Refining a minibinder against a HEPN domain protein

The target was a HEPN domain-containing protein from Betaproteobacteria: MADPADQSDVARMLLHAAEQDMAACDALSQAPGIGDAMVGIHAQQCVEKALKAVLSRHSVEFRRTHDLALLLDLLHDHGLPPPPGADWLDELNPYAVDARYGLPGIQGLDRPRVLQALAALLLWAHAQLAHTP

The starting design was an 85-residue minibinder: MTYEEIAKELREHFEEHAKEIKEELGDDYDAEEDLEGVDNHIEMSINADSKKDFVYDLVAYMLTDLALSRKQKISTAKFGLELAK

Co-folded model of the target and the binder:
């Protein structure tokens, strides 16, 4: 039986790191000459960490994975509310760690749309972590 | 504590977890690959703006990218929170 305080520690550290990825994503999106791969890597990491934070808050175990669709499925399968962007956030999967090697076809990232989605996601995640069972 | 000392403590804490994972999974687990990942992440993050940011980022990496069990994740987070004080 998991101690709720211990699970909250995991969740809070993940969400803090997700906020760091959001900040990196925002800064890089504005920097001249920075490609969509670098921006997208941080966007994907932000989503991954935020979803894992909420899963941890609810004691849902996850294996190591960068597959956002799998994490979204875990939320759904455990009856948790879907995050904003649940219907498209897994489109960030190509930016996962393996995509950092500059795979062709990773282009056309809608940076303003992504940043707006990350902000909404982080607000949702903070709300989820704040709920007291 | 310096960032280097914090990183060393977290790395050593994970090394004990890696021994447990290796004992359970045997040849299905590559502990050296995980340790290399930790070392690479430390090198990329050593210039963090604050101790809290450094610790939370490194711990979050370990929680997401290493083969830690649920109990090991909790242990890692608790240890990291202590180091961040």
């Amino acid at each position: 039986m998991a101690d709720p305080a211990d699970q909250s520690d995991v969740a809070r550290m993940l969400l803090h790191a997700a906020e760091q990825d959001m900040a990196a994503c925002d800064a890089l999106s504005q920097a001249p000459g920075i490609g969509d791969a670098m921006v997208g890597i941080h966007a994907q990491q932000c989503v991954e960490k935020a979803l894992k934070a909420v899963l941890s808050r609810h004691s849902v175990e996850f294996r190591r994975t960068h597959d956002l669709a799998l994490l979204l499925d875990l939320l759904h399968d455990h009856g948790l509310p879907p995050p904003p962007g649940a219907d498209w956030l897994d489109e960030l999967n190509p930016y996962a760690v393996d995509a950092r090697y500059g795979l062709p076809g990773i282009q056309g990232l809608d940076r303003p749309r992504v940043l707006q989605a990350l902000a909404a996601l982080l607000l949702w995640a903070h709300a989820q972590l704040a709920h007291t069972p | 504590m310096t960032y280097e000392e914090i990183a060393k403590e977290l790395r050593e804490h994970f090394e004990e977890h890696a021994k447990e994972i290796k004992e359970e999974l045997g040849d299905d687990y590559d502990a050296e690959e995980d340790l290399e990942g930790v070392d690479n992440h430390i090198e990329m993050s050593i210039n963090a703006d604050s101790k809290k940011d450094f610790v939370y980022d490194l711990v979050a990496y370990m929680l997401t990218d290493l083969a830690l069990s649920r109990k090991q994740k909790i242990s890692t987070a608790k240890f990291g929170l202590e180091l961040a004080k």

All structures and outcomes here were computed, so statements about binding describe the quality of a predicted interface, untested by experiment.

The binder lay against the target mainly through helices 3 and 4. On helix 3, Y56, V59, A60 and L63 covered a helical patch formed by target V10, M13, L14 and H16, with K52 and D53 at its edge. Binder T64 and D65 made backbone hydrogen bonds with target K52 and R64, respectively, and D65 sat near the like charge of target E48. On helix 4, R70 and K73 met the target loop carrying E61 and F62, while I74, A77, K78 and L81 followed the target helix from D6 to M13. Each variant was built on the best design so far, called the template, and compared with it. Mutations always refer to the binder.

1. K73T/L81F, both in helix 4, ranked far lower than the starting design. T73 rested against target V10 but gave up the lysine's hydrogen bond to the backbone of target F62. F81, although larger than leucine, only grazed target D9 and M13, where L81 had fitted closely. Either loss could have mattered, and neither mutation was kept.

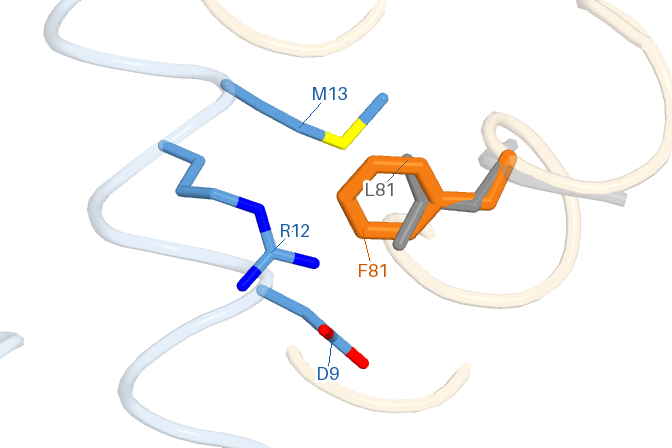
L81F beside target D9, R12 and M13, with the old side chain in gray, the new one in orange and target residues in blue. The close-ups each come from a single predicted structure, whose polar contacts are dashed; the text counts only contacts that most of the models share.

2. V59N/L66M left computed binding about level, and the template stayed. On helix 3, the polar N59 lay against target M13 as valine had, while loop residue 66 still only brushed target R64. Binder K52, D53 and A60 lost packing against target H16, Q20 and L14, respectively, with no evident net cost.

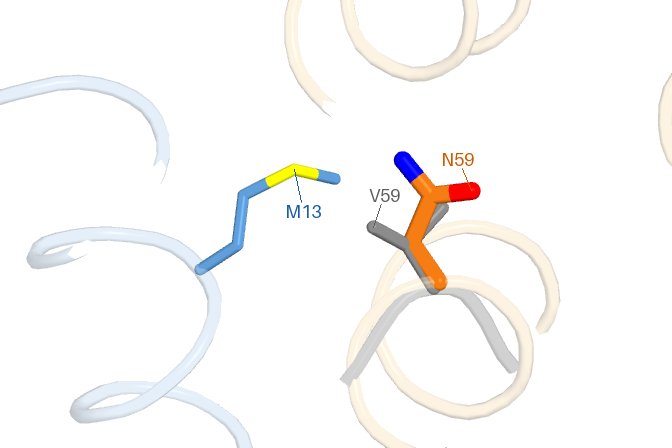
V59N beside target M13.

3. R70T/A77Y, in helix 4, was predicted to bind more weakly and was dropped. T70 exchanged the arginine's packing against target A2 and E61 for contact with Q7 and a backbone hydrogen bond to E61. Y77 reached target M13, while binder K52 and D53 let go of target H16. New contacts, including a salt bridge from binder E33 to target R64, apparently did not compensate.

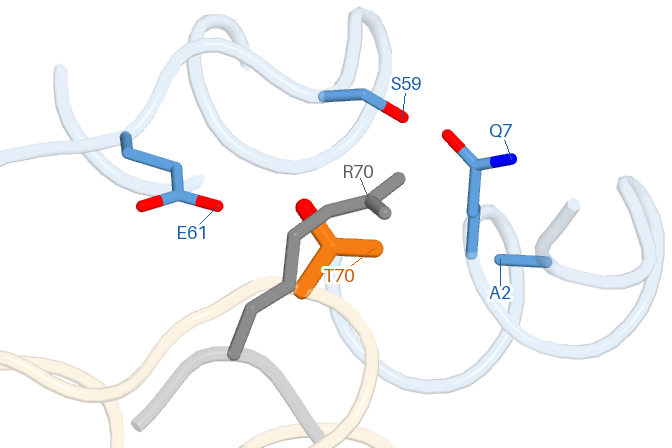
R70T among target A2, Q7, S59 and E61.

4. V59I/A67M ranked far worse and was discarded. In the template, V59 on helix 3 touched target M13, and loop residue A67 lay at the fringe of target R64. The variant could not be placed reliably on the target, so there were no new contacts to show which larger side chain was responsible.

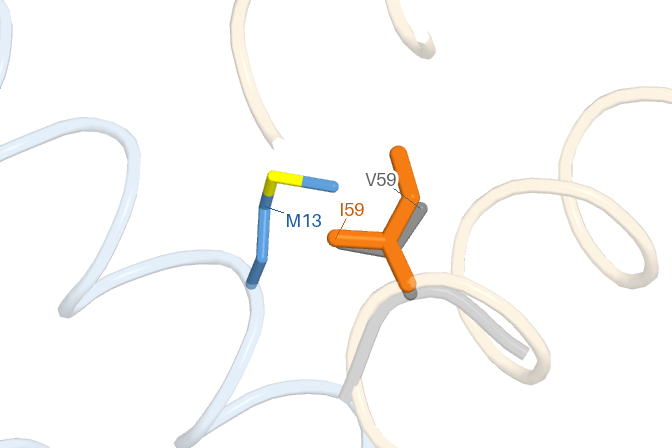
V59I with target M13.

5. With K73R, in helix 4, computed binding went up, and this variant became the template. Arginine kept the hydrogen bond to the backbone of target F62 and also lay against that residue, plausibly because its flat guanidinium group offers more surface than lysine's amine. Binder R70 gained contact with target S59. Binder K52 and D53 lost their hold around target H16 and Q20, suggesting that this edge was dispensable.

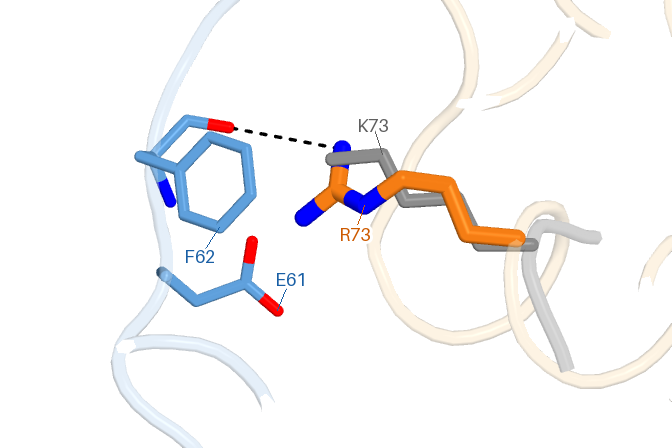
K73R next to target E61 and F62.

6. D34Y/T64K, in helices 2 and 3, greatly underperformed the new template in silico. K64 formed a salt bridge with target E48 and a hydrogen bond with target Q45. However, Y34 replaced a salt bridge to target R64 with simple packing, and binder R73 lost its bond to the target F62 backbone. Attractive local chemistry did not guarantee a better interface overall, and the pair was set aside.

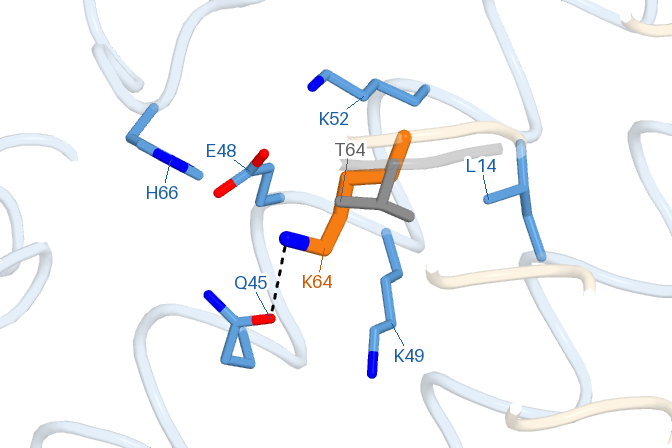
T64K surrounded by target L14, Q45, E48, K49, K52 and H66.

7. D53Q/D65N, both in helix 3, ranked about the same as the template and was not adopted. Position 53 remained peripheral. N65 preserved the backbone hydrogen bond to target R64 while removing the negative charge near target E48, and binder R73 gained a salt bridge to target E61. The unchanged ranking suggested that the like-charge pairing had cost little.

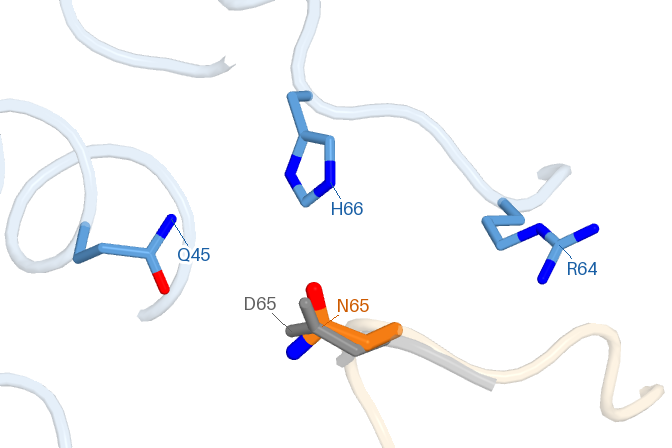
D65N near target Q45, R64 and H66.

8. For D53N/R70A, computed binding went down, leaving the template in place. Position 53 hardly met target H16 before or after. On helix 4, A70 made a backbone hydrogen bond to target E61 but lacked the arginine's salt bridge to it and its packing against target S59. That made R70A the likelier cause, although it was not tested alone.

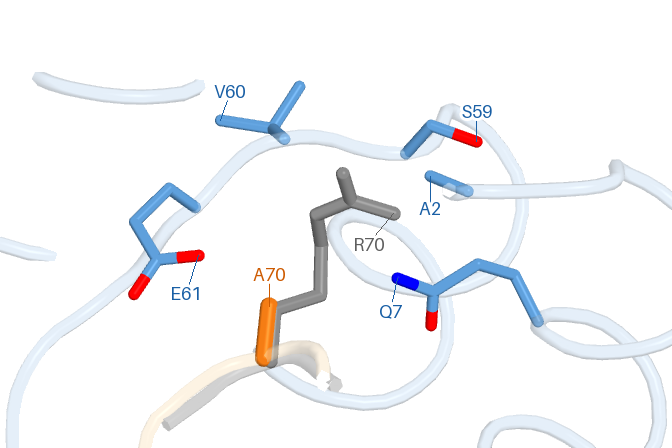
R70A with target A2, Q7, S59, V60 and E61.

9. A60W/I74K ranked far lower and was rejected. A60 on helix 3 had sat just within reach of target M13, L14 and A17, while I74 on helix 4 had leaned on target D6. No dependable binding arrangement emerged, so this variant could not separate the added bulk from the added charge.

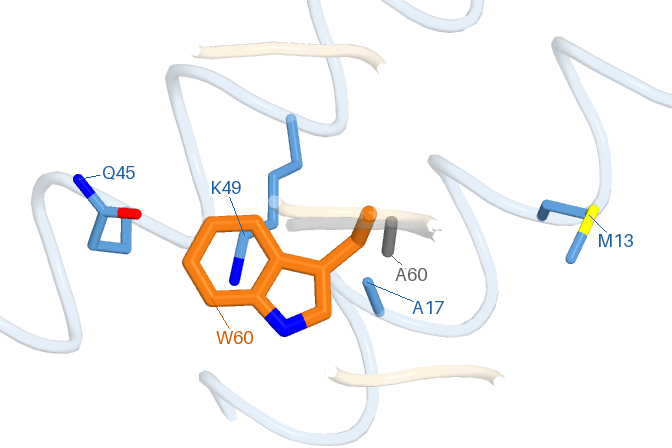
A60W beside target M13, A17, Q45 and K49.

10. D65T, in helix 3, was predicted to bind much more weakly and was not kept. The backbone hydrogen bond to target R64 survived, while binder R73 traded its bond to the target F62 backbone for a salt bridge with E61. Since asparagine had been tolerated at 65, threonine's branched shape seemed a likelier problem than the missing charge.

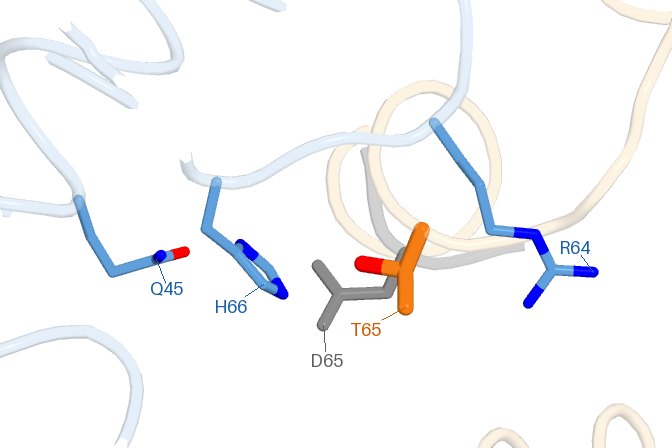
D65T near target Q45, R64 and H66.

11. With D65E/R73L, computed binding went down sharply, and the template stood. E65 added a hydrogen bond to target H66 but remained near the negative target E48. L73 still touched target F62, though its hydrocarbon side chain could not bond to that backbone, and binder R70 lost its salt bridge to target E61. A looser hold on this loop may have contributed.

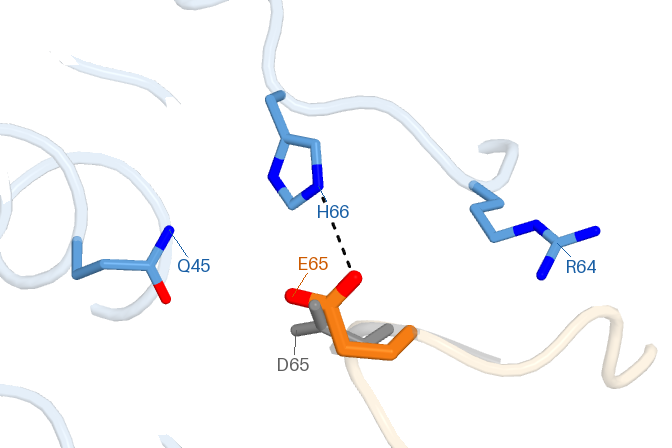
D65E alongside target Q45, R64 and H66.

12. L81G, in helix 4, ranked far worse and was dropped. Leucine had covered target D9 and M13, and without it the binder had no trustworthy placement. Glycine removes the packing surface and also tends to destabilize helices, so either effect could explain the result.

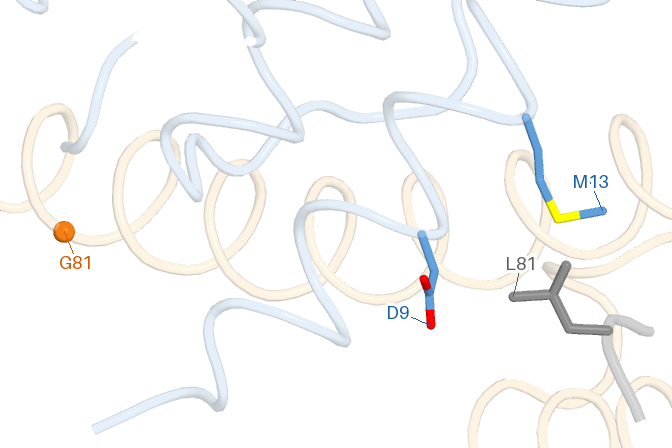
L81G laid onto the template's pose, with target D9 and M13.

13. Y56F/S69N outperformed the template in silico and replaced it. On helix 3, F56 kept the ring's contacts with target M13 and H16, so the tyrosine hydroxyl appeared unnecessary. Loop residue 69, previously without a stable contact, now brushed target E61, whose salt bridge passed from binder R70 to R73. These modest shifts did not reveal which mutation supplied the gain.

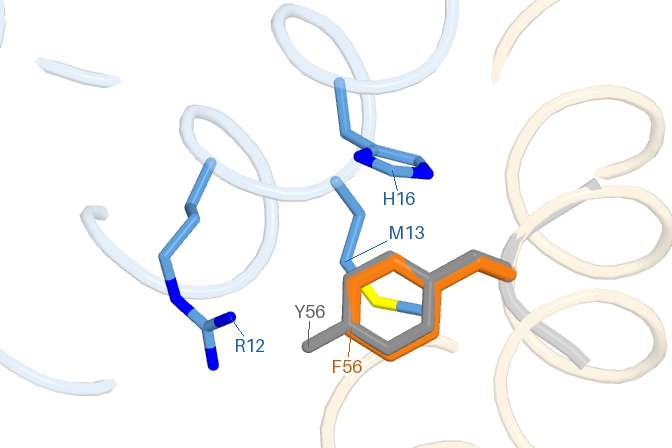
Y56F against target R12, M13 and H16.

14. A60W, this time alone, ranked far below the new template and was discarded. Alanine's light contacts with target M13, L14 and A17 again gave way to a complex that could not be modelled with confidence. Tryptophan was therefore enough to cause the drop, probably because its indole was too large for the space between the helices.

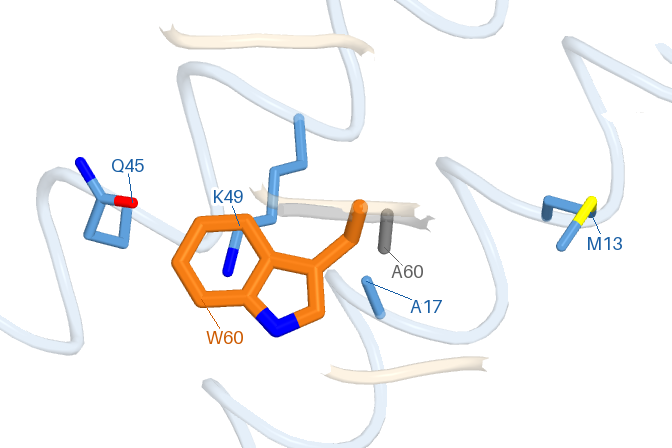
A60W with target M13, A17, Q45 and K49.

15. D65T/N69L underperformed in silico by a wide margin and was not carried forward. T65 retained the backbone bond to target R64, and L69 skimmed target E61 as asparagine had. Binder T64 lost contact with target K49, while binder R70 regained its salt bridge to target E61. These changes explained little, but the outcome matched that of D65T alone.

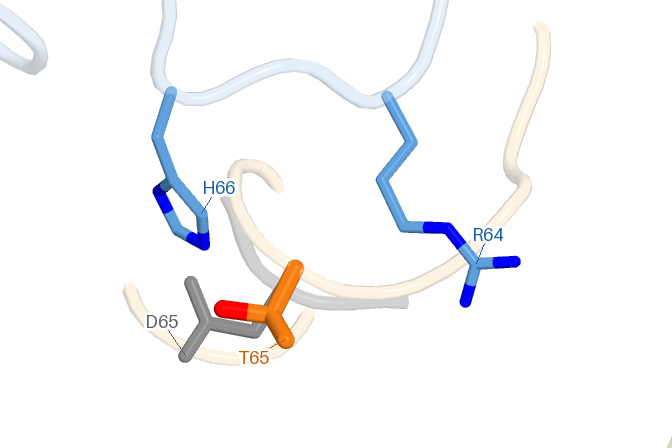
D65T beside target R64 and H66.

16. A60I/A67Q was predicted to bind more tightly and became the template. On helix 3, I60 settled against target M13, L14 and A17, a nonpolar patch that alanine had scarcely reached. In the loop, Q67 made a backbone hydrogen bond to target R63 and lay along target R64. Binder F56 also reached target A17, and binder D65 bonded to target H66. Both mutations added contacts, so neither could take sole credit.

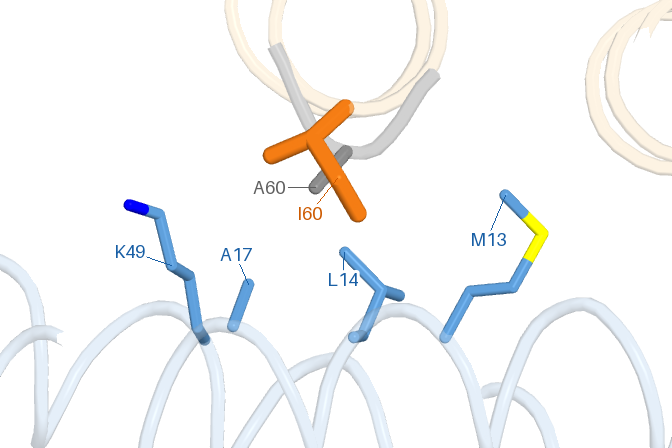
A60I among target M13, L14, A17 and K49.

17. N69A/R73T ranked much lower, and the template was retained. N69 had only glancing contacts, whereas R73 had held target E61 by a salt bridge and target F62 by packing and a bond to its backbone. The variant's position on the target was uncertain. Losing the arginine seemed the more probable cause, though N69A could have contributed.

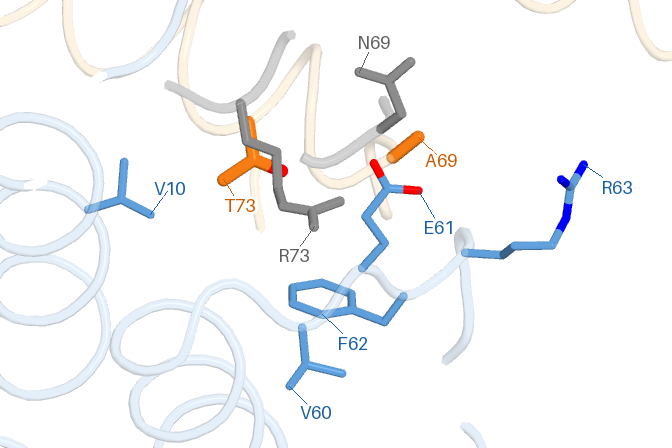
R73T and N69A with target V10, V60, E61, F62 and R63.

18. Computed binding went down steeply with D65A/L81F, which was rejected. A65 shed the like-charge pairing with target E48 but also the hydrogen bond to target H66. F81 touched target M13 as well as D9, while binder L63 came away from target L14. Both positions had featured in earlier losses, and their effects could not be separated here.

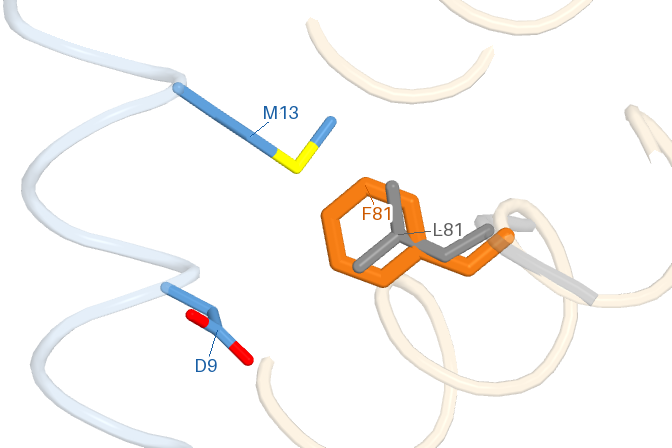
L81F next to target D9 and M13.

19. L63F/R73W, in helices 3 and 4, ranked far worse and was not kept. L63 had fitted against target L14, and R73 had gripped target E61 and F62. No reliable complex was predicted. Crowding by the aromatic rings, or loss of the arginine's polar contacts, remained possible explanations.

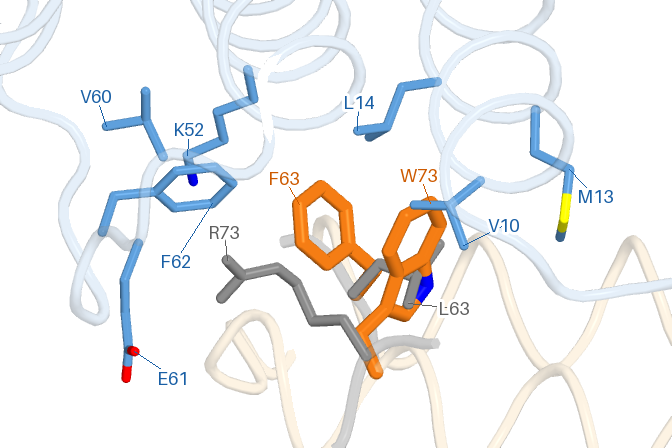
R73W and L63F amid target V10, M13, L14, K52, V60, E61 and F62.

The best design was variant 16, which carried Y56F/A60I/A67Q/S69N/K73R and ranked far higher than the start, with a confidently predicted interface.

Its sequence was: MTYEEIAKELREHFEEHAKEIKEELGDDYDAEEDLEGVDNHIEMSINADSKKDFVFDLVIYMLTDLQLNRKQRISTAKFGLELAK

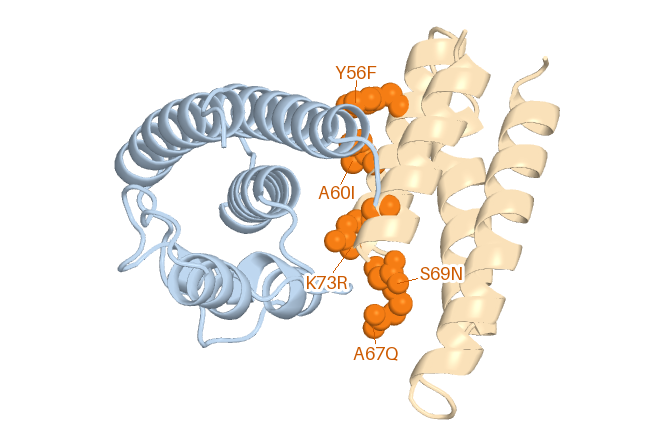
The whole final complex, with the target in pale blue, the binder in pale orange and side chains that differ from the start as orange spheres.

Against this target, the predictions favored a nonpolar face on binder helix 3, sized to fit target M13, L14, H16 and A17. That meant an aromatic ring at 56 and aliphatic side chains at 60 and 63, with valine at 59, where asparagine was also tolerated. Isoleucine at 60 belonged to an improved pair, whereas tryptophan was strongly disfavored even alone.

Along the target loop from S59 to H66, the clearest preference was for arginine at binder 73, which combined charge, packing and a hydrogen bond to the target F62 backbone. Every variant that replaced it or binder R70 ranked lower, though each carried a second mutation. Binder 65 suited aspartate or asparagine and disfavored threonine. Binder Q67 added contact with target R63 and R64, while binder N69 stayed at the margin.

On helix 4, the favored design kept I74 and K78 against target D6, and leucine at 81 against target D9. The predictions argued against glycine at 81 and, less directly, phenylalanine. They also cautioned against adding bulk or new salt bridges at the expense of established contacts with the target loop.